# Reading a nanobody interface with the ribonuclease P protein

The starting design was a nanobody, modelled with all three CDR loops against the protein component of bacterial ribonuclease P. Structures and binding outcomes here were computed, with no affinity measurements behind them.

Target: MVPAQNRLKGAKEIKLLFEKGRGAFGILCGIKYRKNNLKISRFAFVVGLKVSKSAVKRNTAKRRLREAVRKHIKETKPGLDVAIIAKQAIIEAKFDQIEKDVVGLFKKIGLL

Starting nanobody: EVQLVESGGGLVQAGGSLRLSCVASGISLEGGYNAWYRQPPGNERDWVATIFERITYYADSVKGRFTVSRDNAKNTLYLQMNSLEPEDTATYYCWDFYENIWGQGTLVTVSS

Modelled complex:
């Protein structure tokens, strides 16, 4: 599990990411992110119907994205609110591929 | 092969209305993450409105006047613009998150 302090759950903060967040795009997922004024970074995970109509598959993808972030959470720099949004290709991907895509995106935005 | 094409722009008097269309080909917009942006003459591209699945978000400057919607049968994103002001003059672009593609734009000119 991503630590509780690193979970982005506020509806207003998530709305701001969708509205005004900057984007970075990988093969398996993309991100929207904004500066926060906190000593930590916070993460939300989004797997929409476009990825799969199966709730089981969406929940699995969401869990795998959470695990990829959890493995790197202590190395992340503070100060960003981040939504990680799955793309359809994630359904057939291996975990190592998902982890590489997440890490690559985090490096692109200066989080790692 | 993947393409977004905007239409419906034109010259309109202040207080008037226009409906912009963005027709997608090569992808389905159903359940998607799409947005409208605008670029006023000589300025940077500004966010206008977003639709993610069925949730909509609006820039403060257009809230209550503009409505974003999606027609899955026509594979088309719409922007209904009411109570137009000269400050709404811009080239309007549609965007798709999953392909990270933009349309070519449609010009809206609002005269006083």
């Amino acid at each position: 599990m991503v630590p509780a302090q690193n979970r982005l759950k506020g509806a207003k903060e998530i709305k701001l990411l969708f509205e005004k967040g900057r984007g970075a795009f990988g093969i398996l997922c993309g991100i929207k992110y904004r500066k926060n004024n906190l000593k930590i970074s916070r993460f939300a995970f989004v797997v929409g119907l476009k990825v799969s109509k199966s709730a089981v598959k969406r929940n699995t993808a969401k869990r795998r994205l959470r695990e990829a972030v959890r493995k790197h959470i202590k190395e992340t720099k503070p100060g960003l609110d981040v939504a990680i949004i799955a793309k359809q290709a994630i359904i057939e991907a291996k975990f190592d591929q998902i982890e590489k895509d997440v890490v690559g995106l985090f490096k692109k935005i200066g989080l790692l | 092969e993947v393409q977004l094409v905007e239409s419906g722009g034109g010259l309109v008097q202040a207080g008037g209305s226009l409906r912009l269309s963005c027709v997608a080909s090569g992808i389905s917009l159903e359940g998607g993450y799409n947005a409208w942006y605008r670029q006023p003459p000589g300025n940077e591209r500004d966010w206008v409105a977003t639709i993610f699945e069925r949730i909509t978000y609006y820039a403060d400057s257009v809230k209550g006047r503009f409505t974003v919607s999606r027609d899955n049968a026509k594979n088309t994103l719409y922007l209904q613009m009411n109570s137009l002001e000269p400050e709404d003059t811009a080239t309007y672009y549609c965007w798709d998150f999953y392909e990270n593609i933009w349309g070519q734009g449609t010009l809206v000119t609002v005269s006083s």

Numbering is sequential along each chain, not by an antibody scheme. The nanobody's Y33 (CDR1) and F52 (CDR2) met F18 on a target helix. CDR2 also reached the target's K15, E19 and L49, while CDR3 lay across its strand residues F25 and I85 and extended to its K50 and K87. Each step mutated the best design so far.

## Step 1: Position 33

The first mutation was Y to F at position 33. The tyrosine had touched the target's F18, K32 and I85 and hydrogen-bonded to the F18 backbone. Computed binding held level, so tyrosine stayed. Phenylalanine retained the F18 and I85 contacts, suggesting that the ring mattered more than the hydrogen bond.

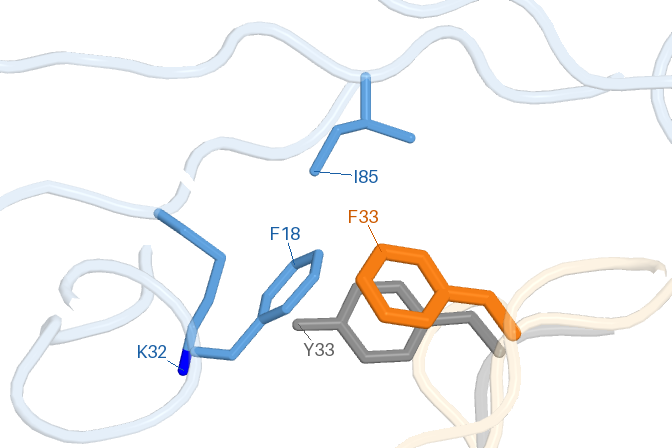
Y to F at position 33 near target F18, K32 and I85, with the old side chain gray, the new one orange and target residues blue. Dashes in these pictures mark polar contacts in a single prediction; the text counts only contacts that most of the models share.

## Step 2: Position 98

CDR3's tyrosine, lying against the target's K50 and K87, was changed from Y to F at position 98. The modelled interface deteriorated. Yet phenylalanine kept both contacts, reached the target's I85 and formed a backbone hydrogen bond to K87, so the contacts do not explain the decline.

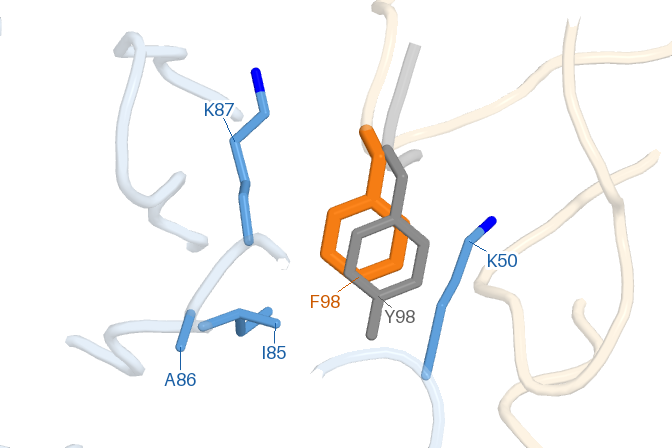
Y to F at position 98, with target K50, I85, A86 and K87.

## Step 3: Position 98

Next came Y to V at position 98, replacing the same ring beside the two target lysines. Computed binding went down sharply, and no reliable binding arrangement emerged. Valine was probably too short to lie along the lysines' hydrocarbon stems.

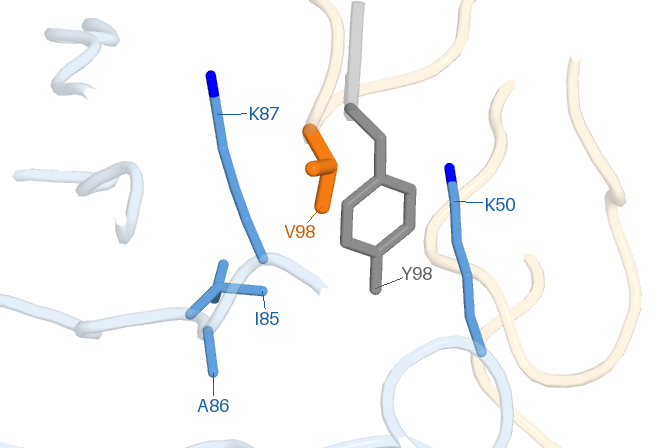
Y to V at position 98, with target K50, I85, A86 and K87.

## Step 4: Position 52

F to I at position 52 replaced a CDR2 ring touching the target's F18 and V46. This was predicted to be deleterious. Isoleucine met F18 but missed V46, apparently lacking the reach to bridge them.

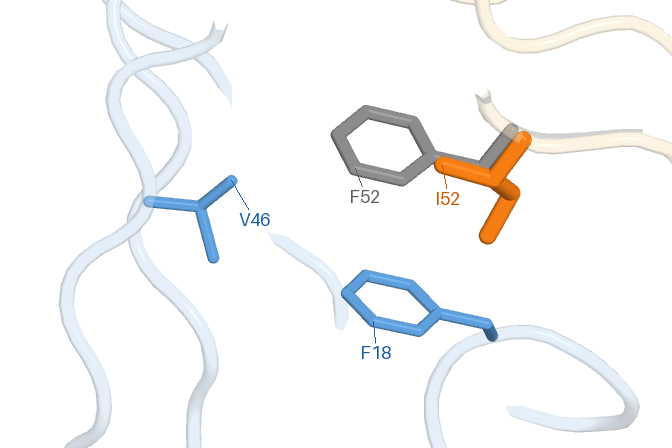
F to I at position 52, with target F18 and V46.

## Step 5: Positions 57 and 97

Y to R at position 57 came with F to L at position 97. The tyrosine had contacted the target's K15 and E19, and the phenylalanine its F25, G30 and I85. The modelled interface deteriorated badly, leaving the nanobody's placement uncertain. This step alone could not apportion the blame.

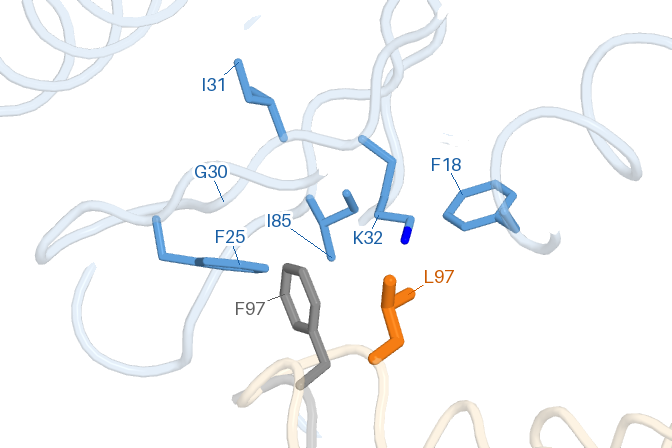
F to L at position 97, with target F18, F25, G30, I31, K32 and I85.

## Step 6: Position 52

The ring spanning the target's F18 and V46 was changed from F to V at position 52. Computed binding went down. Like isoleucine, valine touched only F18, again suggesting that hydrophobicity without reach was insufficient.

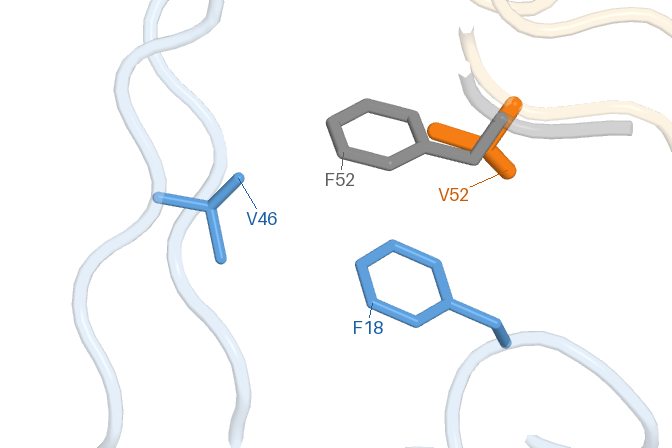
F to V at position 52, with target F18 and V46.

## Step 7: Positions 31 and 58

G to D at position 31 was paired with Y to F at position 58. The glycine had grazed the target's K50, and the tyrosine its E19. The modelled interface improved, and both mutations were carried forward.

Aspartate rested against the target's L49, and the neighbouring nanobody residue E30 gained a backbone hydrogen bond to K50. The phenylalanine made no lasting contact. An acid might suit this lysine-rich surface, though neither mutation could yet be credited alone.

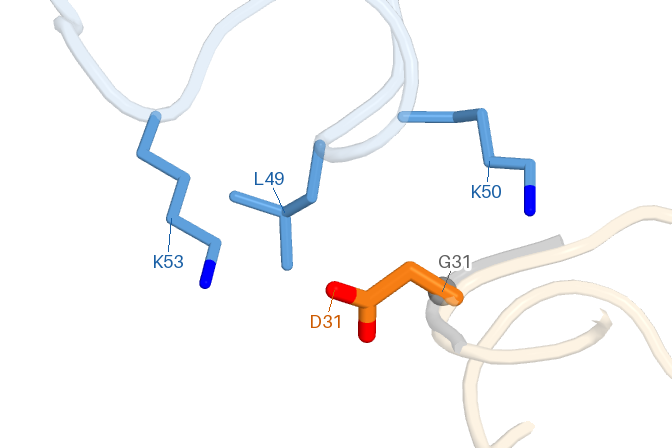
G to D at position 31, with target L49, K50 and K53.

## Step 8: Position 53

E to F at position 53 replaced a glutamate that touched the target's L49 and hydrogen-bonded to its backbone. The change was predicted to be strongly deleterious. Phenylalanine still touched L49 but could not form that bond, suggesting that this spot needed a polar partner.

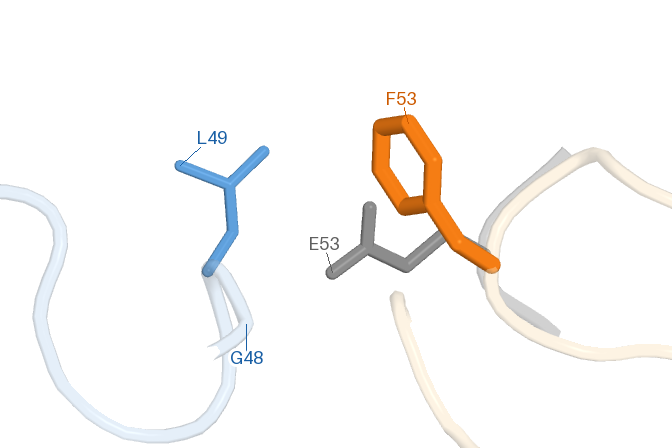
E to F at position 53, with target G48 and L49.

## Step 9: Position 28

CDR1's serine, with a backbone hydrogen bond to the target's K50, was changed from S to E at position 28. The prediction was neutral, and serine remained. The bond survived, as might be expected for an interaction made through the main chain.

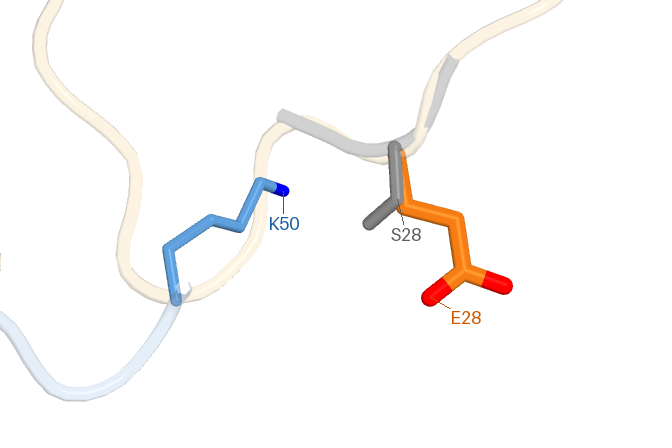
S to E at position 28, with target K50.

## Step 10: Positions 31 and 54

D to G at position 31 was combined with R to E at position 54. The aspartate had touched the target's L49, while the arginine had no consistent partner. Computed binding went down. Glycine only brushed the target's K50, the nanobody's E30 lost its hydrogen bond, and the new glutamate found no regular contact. The reversion seemed the likelier cause.

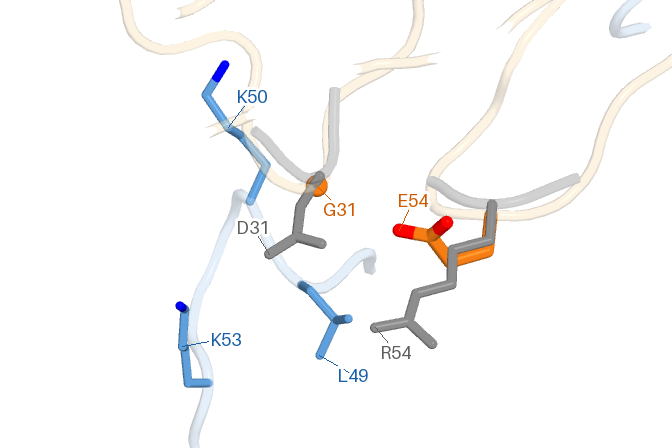
D to G at position 31 and R to E at position 54, with target L49, K50 and K53.

## Step 11: Position 50

T to V at position 50 altered a CDR2 residue that only skimmed the target's F18. The modelled interface improved, making this the best design so far. Valine lightly touched the target's F18 and E19, too little to explain the gain. Exchanging a hydroxyl for a methyl may have suited a partly buried site.

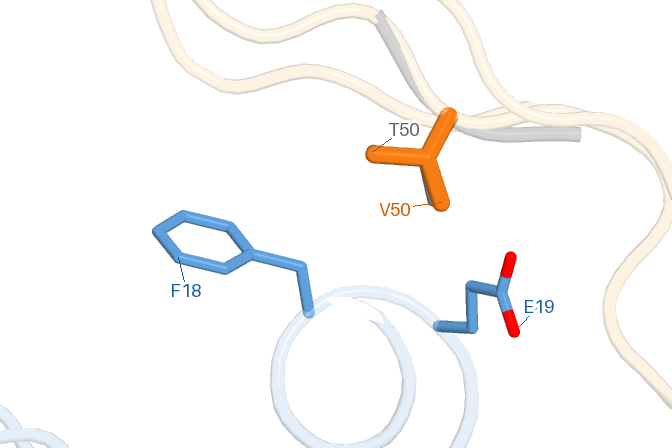
T to V at position 50, with target F18 and E19.

## Step 12: Position 58

F to Y at position 58 restored the original residue where phenylalanine had no stable target contact. Computed binding was essentially unchanged, and phenylalanine stayed. Tyrosine also found no partner, pointing to the aspartate as the source of the gain in step 7.

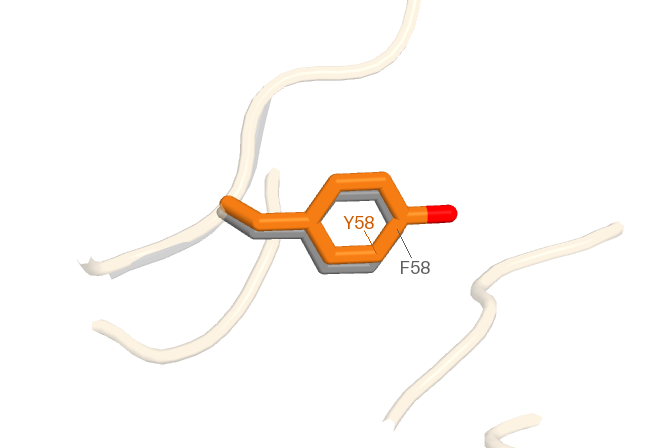
F to Y at position 58, with no target residue close enough to draw.

## Step 13: Position 33

Y to W at position 33 enlarged the ring that met the target's F18, K32 and I85 and bonded to the F18 backbone. Computed binding went down steeply. Tryptophan kept those neighbours but lost the hydrogen bond. Since phenylalanine had tolerated that loss, excess bulk was the more plausible problem.

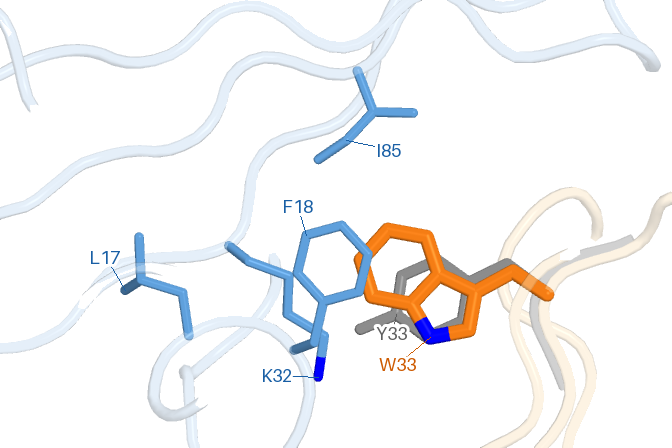
Y to W at position 33, with target L17, F18, K32 and I85.

## Step 14: Position 54

R to S at position 54 replaced an arginine with no persistent target contact. It was predicted to be neutral and was not kept. Serine likewise stayed clear of the target, so this side chain probably contributed little.

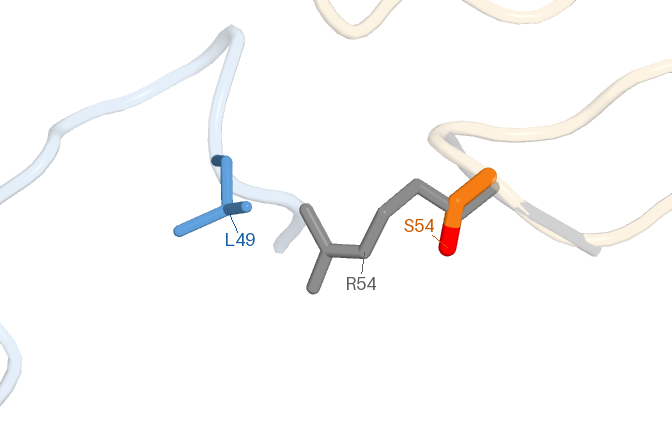
R to S at position 54, with target L49.

## Step 15: Positions 97 and 98

F to V at position 97 accompanied Y to D at position 98. The phenylalanine had covered the target's F25, G30, K32 and I85. The tyrosine had met its K50 and K87, with a backbone hydrogen bond to the latter. The modelled interface deteriorated severely, and no trustworthy pose remained. Any attraction between aspartate and the lysines apparently could not offset removing both rings.

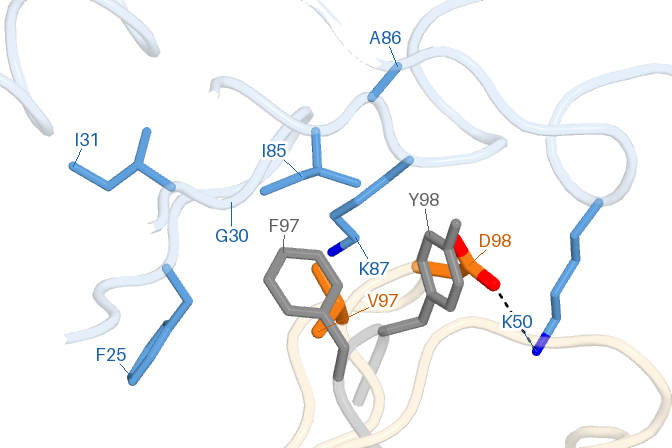
F to V at position 97 and Y to D at position 98, with target F25, G30, I31, K50, I85, A86 and K87.

## Step 16: Position 57

Y to G at position 57 removed the side chain resting on the target's K15 and E19. This was predicted to be beneficial, and the mutation was kept.

Glycine itself made only faint contact, but its nanobody neighbours engaged: V50 met the target's E19, I55 met K15, and T56 formed a backbone hydrogen bond to K15. Removing the ring may have let CDR2 settle closer to the helix.

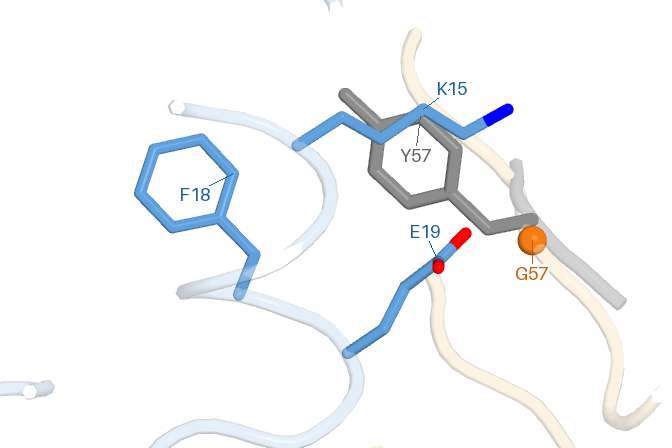
Y to G at position 57, with target K15, F18 and E19.

## Step 17: Position 97

F to L at position 97, this time alone, replaced the ring over the target's F25, G30, K32 and I85. Computed binding went down drastically, with no dependable pose, so phenylalanine stayed. A flat ring probably covered these strands better than leucine could, and this mutation alone might account for step 5.

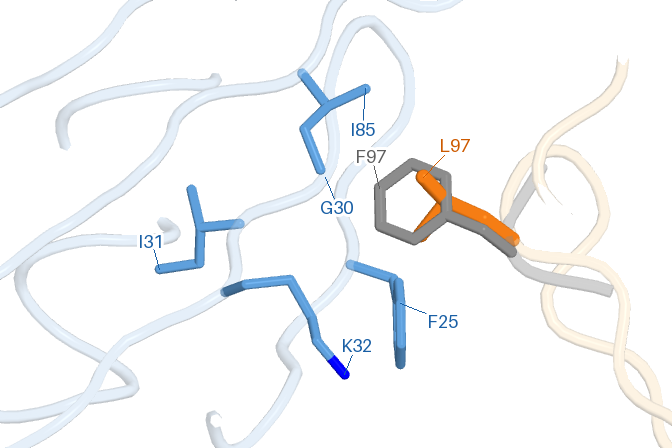
F to L at position 97, with target F25, G30, I31, K32 and I85.

## What this target wants from a binder

The best design came from step 16 and carried D31, V50, G57 and F58. Its computed binding was far above the starting design's, with a confidently modelled interface.

Final nanobody: EVQLVESGGGLVQAGGSLRLSCVASGISLEDGYNAWYRQPPGNERDWVAVIFERITGFADSVKGRFTVSRDNAKNTLYLQMNSLEPEDTATYYCWDFYENIWGQGTLVTVSS

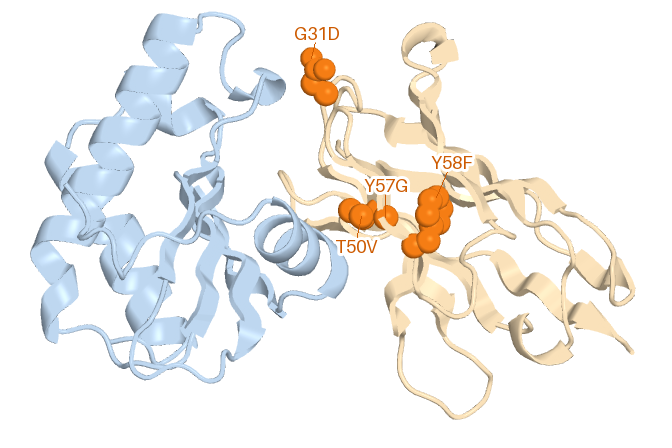
The final complex, with the target pale blue, the nanobody pale orange and side chains that differ from the start as orange spheres.

The predictions favored an aromatic core in the binder: tyrosine or phenylalanine at 33 against the target's F18 and I85, F52 bridging its F18 and V46, F97 over its strands, and Y98 beside its K50 and K87. Around that core, they favored the binder's E53 bonding to the target's L49 backbone, D31 near the same leucine, and V50 and G57 facing the helix that carries K15 and E19. Binder positions 28, 54 and 58 tolerated the single mutations tried.

The predictions argued against small aliphatic replacements at 52, 97 or 98, phenylalanine at 53 or 98, and tryptophan at 33. They favored keeping the central rings while leaving CDR2 room to approach the helix.